A valine on a helix of the target sits ringed by side chains from the starting nanobody. That target is a DUF1697 domain-containing protein from Hyphomicrobiales.

Target sequence: MATKPSTYVILLRAIGPVTHRLMSMAAWREASAVAGFEAPETLVNTGNMIAGFDGSAIRASLVMADLLQGFGLGENVVPIVRKPSVLQRLIKADPIGEAAINRSNQTGVYFFAASKPDFSWLAAYDGPEAVHVVQDHLVIDFRGDVAQSGRLIRLIDKQCGVNTARNWNSVRRIAERCGMRDNSMRSASRSTGGP

Starting nanobody: QVQLVESGGGLVQAGGSLRLSCAASGYTFLINDVGWFRQAPGKEREGVAAMNRNLGITLYADSVKGRFTISRDKGKNTVYLQMDSLKPEDTATYYCAAFLDINFGILTTHWGQGTQVTVSS

A model of the two together, with the target as the first chain:
Amino acid sequence: MATKPSTYVILLRAIGPVTHRLMSMAAWREASAVAGFEAPETLVNTGNMIAGFDGSAIRASLVMADLLQGFGLGENVVPIVRKPSVLQRLIKADPIGEAAINRSNQTGVYFFAASKPDFSWLAAYDGPEAVHVVQDHLVIDFRGDVAQSGRLIRLIDKQCGVNTARNWNSVRRIAERCGMRDNSMRSASRSTGGP
Amino acid sequence: QVQLVESGGGLVQAGGSLRLSCAASGYTFLINDVGWFRQAPGKEREGVAAMNRNLGITLYADSVKGRFTISRDKGKNTVYLQMDSLKPEDTATYYCAAFLDINFGILTTHWGQGTQVTVSS
């Protein structure tokens, strides 16, 4: 018997008005279904997808990268794929407490294409932000307008490679939606009013 | 804050050329997309040309395709609109716009003040 498809979170970088002209969220969902992603769902319009896939995260990433090239988004689009449990552990760790509740627009959770990003440079970092390492991710309280954190953001790009970030509320919403999908599937009932 | 300053507008005869510049200052590292928009008197603002800075993708309105070229200078945070074979219908106020990812996944739009382009027949 075939294995049950795994649920994945797929995050794209650099999505905005220009890329929407080439790939709408609806077109992205449709192409993903054709490519074998199960029940693909997008949240907001900045490149967040939840979908099932029968295979590894690495295989899912390769299939996604190939389909994205079909939209003319170029070779530099690198999907970042995570299991929902990764997002749940980030939420549970909650190293930024007050910021997560009251100042989510001053927070960032960084996801990396590399499996083992090098965070050793943080020991010498002396900026005003609170930077926390959680399971190969960065969770940041910028302690102010993100626009004032250019030095930190450039260091992350330079030292850790290809990445994308979401604020805390976005990560929490994605994680919550994953939980709702998982509960719906476990009940084995056809949800008539599920989220 | 991001500030956008357009320059290079003016009066030109039909068939002529102009190059618009949009100098960005402030927190430009957050800019995801940059575009040129225009508004003629009595008309709604319309997109003319746009680029995604990280992916290098450019787009053009059908009415300007083949005549206008958007480009940039990374070193100076300046975006250009080269306008060739200008027509009277290109007469408008031209605006630079930047789309910033300030909230990590929610883009905000910043506009310049505009520069006037007038194409005489």

Every structure and every effect on binding described here is computed, not measured. Numbering runs sequentially along each chain and follows no antibody scheme. Mutations are always in the binder, and each design is compared with the running best, initially the starting nanobody.

Q: The binder's L59, in CDR2, rests against target V18, R21 and L22. Is the target predicted to be bound less tightly after L59F?

A: Yes, far less tightly. No reliable pose emerges, perhaps because a rigid aromatic ring cannot fit where leucine meets this helix. L59 stays.

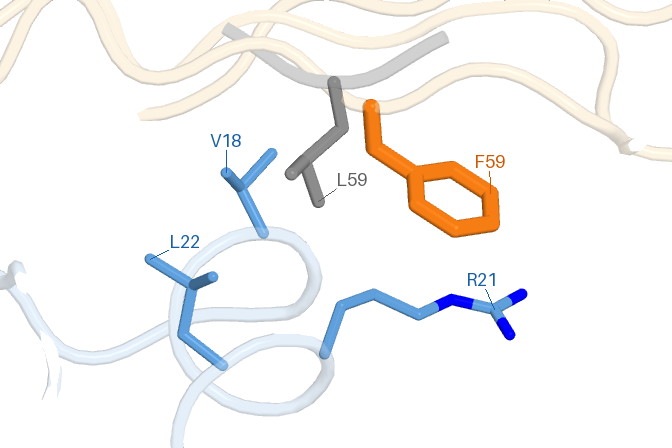
L59F beside target V18, R21 and L22, with the old side chain gray, the new one orange and target residues blue. Here and below, any dashes link polar atoms that lie close in one sampled model; only those that persist from model to model count as bonds in the text.

Q: N52, in CDR2, hydrogen-bonds to the backbone of target A14 and touches V18. Good or bad for predicted binding: N52D?

A: Bad, and the binder's placement becomes uncertain. Aspartate has asparagine's shape but is charged and cannot donate a side-chain hydrogen bond, so the link to A14 is probably lost.

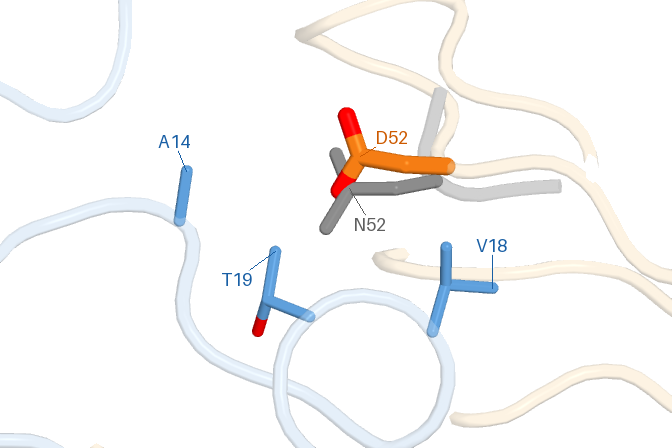
N52D with target A14, V18 and T19.

Q: L30, in CDR1, lies against target A147. Is L30E expected to enhance or reduce affinity?

A: It is expected to reduce it sharply. There is no trustworthy pose to inspect, but pressing a charge against a nonpolar alanine is likely to be costly.

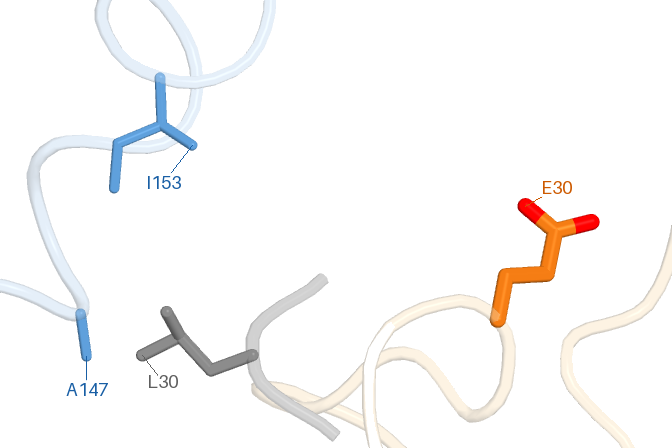
L30E laid onto the earlier design's pose, near target A147 and I153.

Q: D33, in CDR1, contacts target P17 and V18 and hydrogen-bonds to the V18 backbone. Is D33L favourable or unfavourable for modelled binding?

A: Strongly unfavourable, with no dependable pose. Leucine is of similar size, but its side chain cannot hydrogen-bond, which suggests that the backbone link matters.

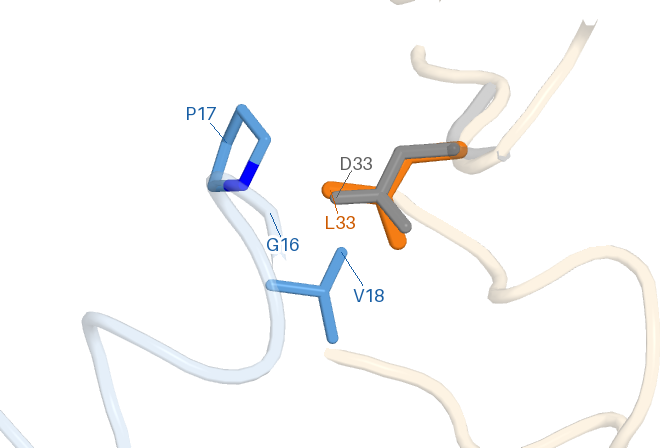
D33L laid onto the earlier design's pose, near target G16, P17 and V18.

Q: N32, in CDR1, leans on target A14. How would you characterise the impact of N32F on the bound state?

A: The modelled bound state is destabilised. The new contacts cannot be read with confidence, though the ring may be too bulky here.

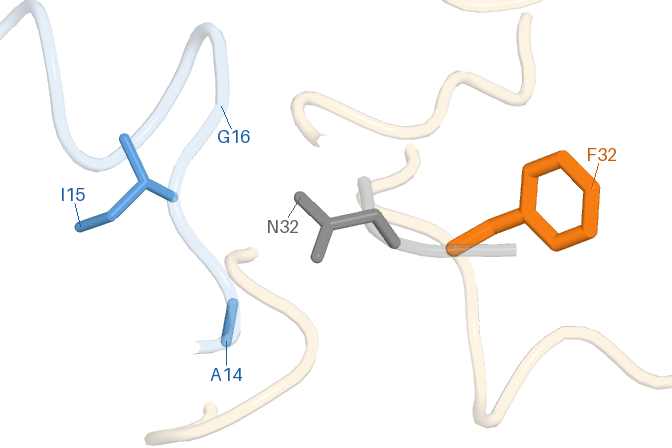
N32F laid onto the earlier design's pose, near target A14, I15 and G16.

Q: I102, in CDR3, only grazes target V146. Does I102L strengthen the binder's predicted hold?

A: No, predicted binding gets weaker. Leucine brushes target N105 and V146, and these faint contacts do not explain the loss.

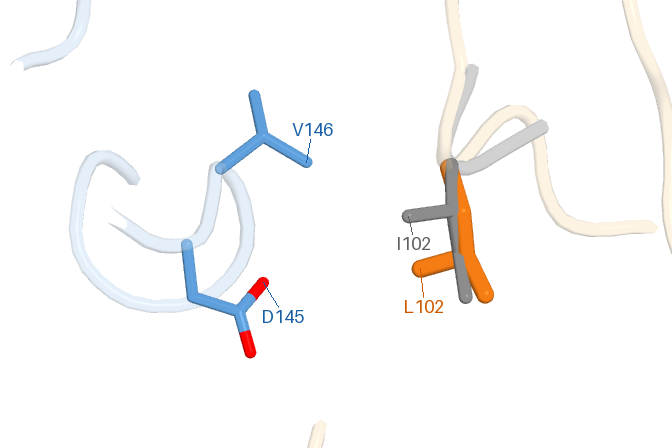
I102L with target D145 and V146.

Q: Return to the binder's N32, against target A14. Is the target expected to be bound less tightly after N32L?

A: No, about equally tightly. Leucine keeps the A14 contact, while the binder's D33 loses its packing with target P17. An amide therefore seems dispensable at position 32, but the starting nanobody remains the running best.

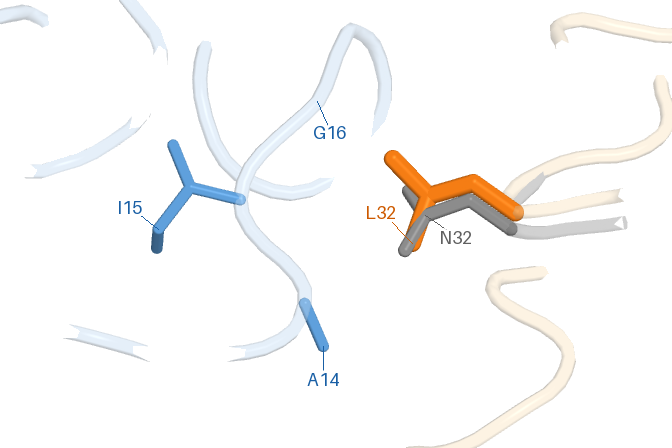
N32L with target A14, I15 and G16.

Q: F29, in CDR1, sits against target A147, G150 and I153. Good or bad for predicted binding: F29Q?

A: Good, and this design becomes the running best. Glutamine merely skims target G150 and R154, so packing does not account for the gain. Possibly a flexible polar side chain is easier to accommodate beside this helix.

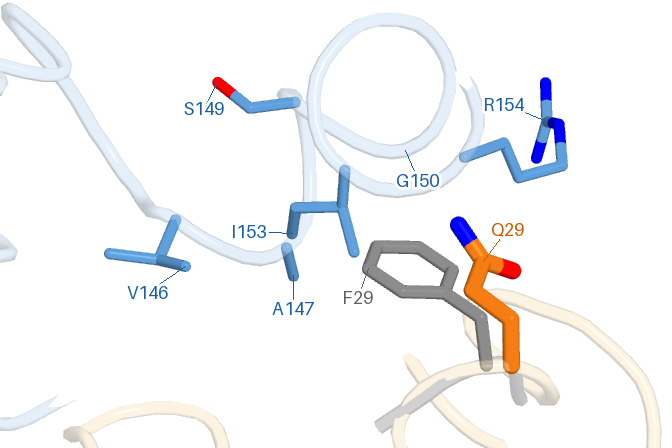
F29Q with target A147, G150, I153 and R154.

Q: With Q29 in place, the binder's N52 still bonds to the target's A14 backbone and touches V18. Is N52D expected to enhance or reduce affinity in this setting?

A: It is expected to reduce it greatly, and no pose is convincing. A loss in both backgrounds supports the idea that the neutral amide is needed.

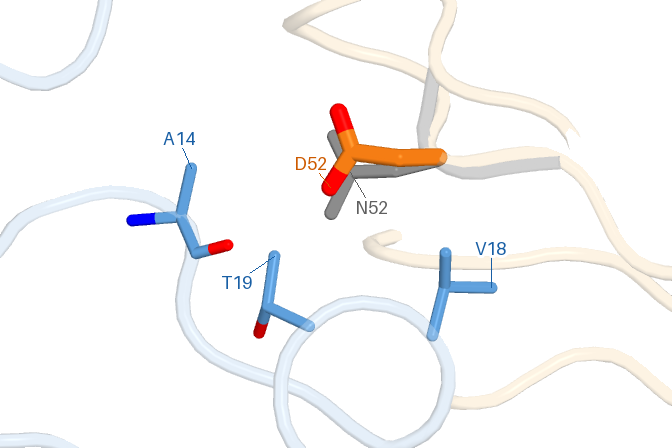
N52D with target A14, V18 and T19.

Q: Y27, in CDR1, lies along target A147 and Q148. Is Y27G favourable or unfavourable for modelled binding?

A: Favourable, so G27 joins Q29 in the running best. Glycine hardly reaches A147, but other contacts shift. The binder's L30 gains target V146, its L59 loses target L22, and its F104 trades target Y110 for N167. Removing the ring may let the loop settle differently.

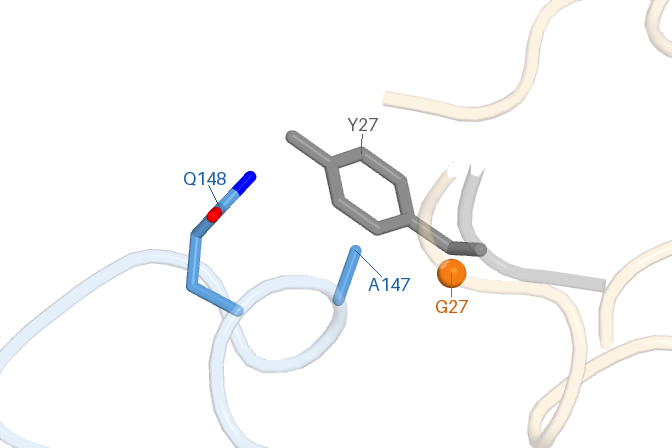
Y27G with target A147 and Q148.

Q: The binder's N52 retains its hydrogen bond to target A14 and its contact with V18. How would you characterise the impact of N52W on the bound state?

A: The predicted bound state is severely destabilised, with no clear placement. Tryptophan is probably too large to reproduce asparagine's close approach to the backbone.

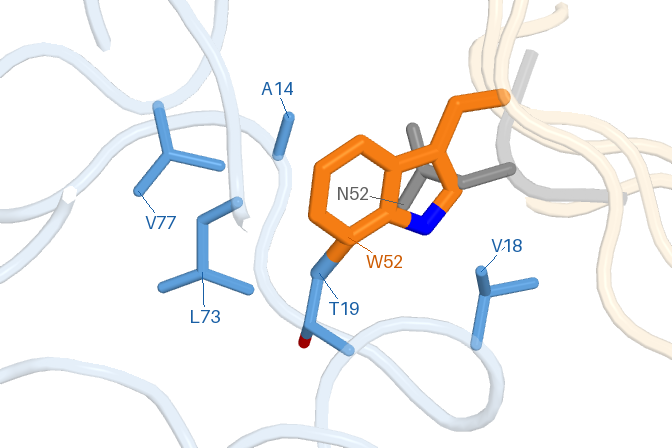
N52W with target A14, V18, T19, L73 and V77.

Q: In the running best, N103 of CDR3 makes only glancing contact with target N105 and N167. Does N103D strengthen the binder's predicted hold?

A: No, predicted binding stays roughly where it was, and N103 is kept. Aspartate makes a hydrogen bond to target N167, but through its own backbone, which may be why the side chain swap matters little.

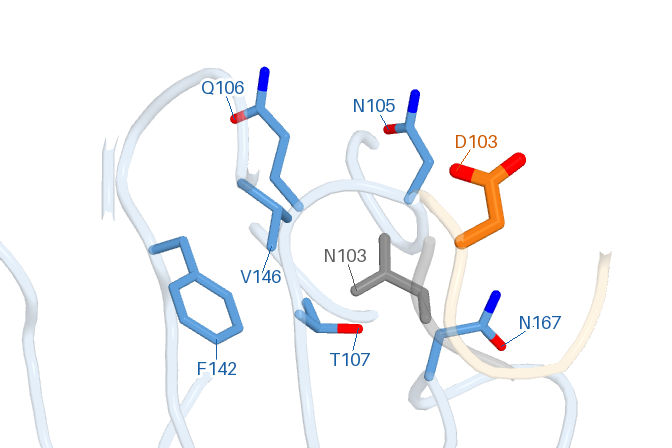
N103D with target N105, V146 and N167.

Q: Consider the binder's N52 again, bonded to target A14 and touching V18. Is the target predicted to be bound less tightly after N52Y?

A: Yes, much less tightly, and the pose is unreliable. Like aspartate and tryptophan, tyrosine presumably cannot supply a compact hydrogen-bond donor.

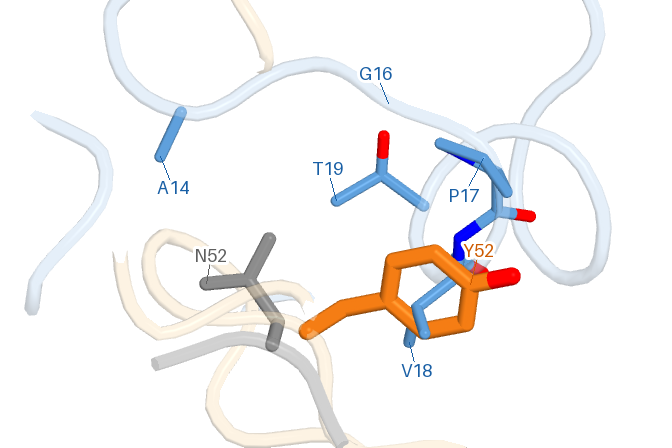
N52Y laid onto the earlier design's pose, near target A14, P17 and V18.

Q: The binder's N32 now hydrogen-bonds to the backbone of target A14 as well as resting on it. Good or bad for predicted binding: N32Y?

A: Very bad, with no credible pose. Since leucine is tolerated in the starting design while phenylalanine and tyrosine both lose ground, aromatic bulk is the likely problem.

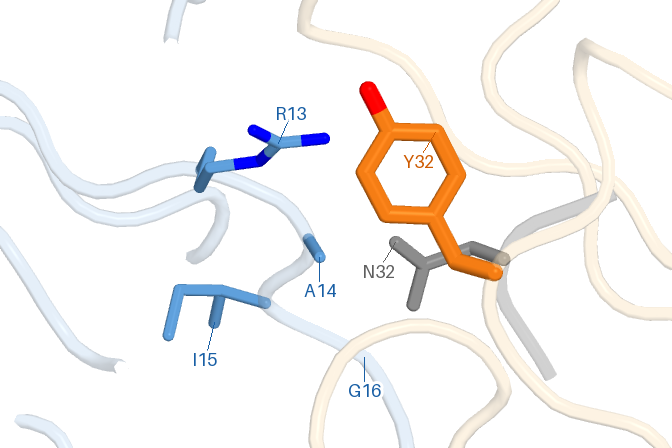
N32Y with target R13, A14, I15 and G16.

Q: F104, in CDR3, currently presses on target R166 and N167. Is F104Q expected to enhance or reduce affinity?

A: It is expected to enhance it, and the mutation is kept. Glutamine nestles among target G108, F142, A165, R166 and N167, hydrogen-bonds to Y110, and pairs backbone to backbone with N167. The binder's I102 also gains contact with target A147. A slim amide probably satisfies polar groups here that a phenyl ring cannot.

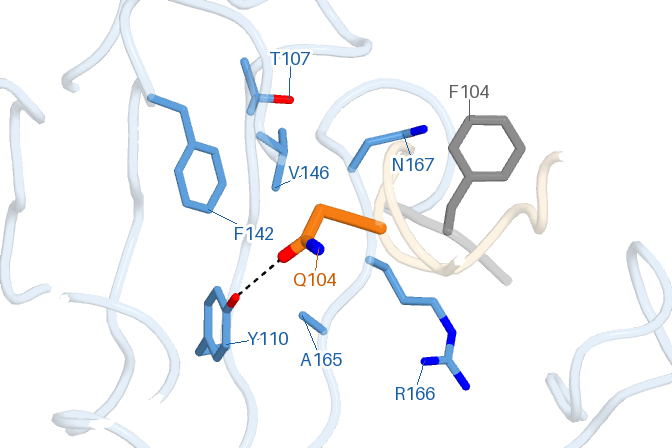
F104Q with target Y110, F142, A165, R166 and N167.

The best design overall carries F29Q, Y27G and F104Q. It is predicted to bind far better than the starting nanobody, with a confidently modelled interface.

Final sequence: QVQLVESGGGLVQAGGSLRLSCAASGGTQLINDVGWFRQAPGKEREGVAAMNRNLGITLYADSVKGRFTISRDKGKNTVYLQMDSLKPEDTATYYCAAFLDINQGILTTHWGQGTQVTVSS

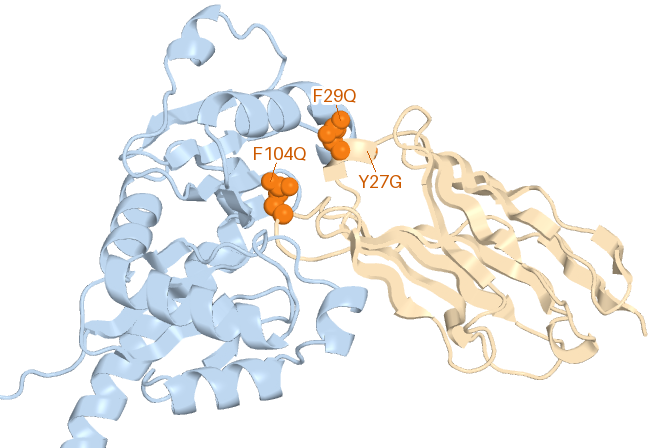
The whole final complex, with the target pale blue, the binder pale orange and side chains that differ from the start as orange spheres.

The predictions favour a binder that meets the target's backbone at A14 and V18 with short polar side chains, N52 and D33. Nonpolar contacts surround them: binder L55 lies on target A14, N76 and V77, binder I57 and L59 on target V18, and binder F99 on target P17. Of those binder positions, only 59 is tested. Position 32 accepts asparagine or leucine.

Along the target helix around A147, the predictions prefer glycine at 27, whose backbone bonds to that of A147 in the final model, with glutamine at 29 and nonpolar leucine at 30. In CDR3 they favour isoleucine at 102 and glutamine at 104, which reaches target Y110 and N167, while 103 takes asparagine or aspartate.

They disfavour aromatic rings at binder positions 32, 52 and 59, acidic side chains at 30 and 52, and leucine at 33 or 102. Each predicted gain replaces an aromatic residue with something smaller or more polar, so a ring that touches this target is not necessarily the best occupant of its position.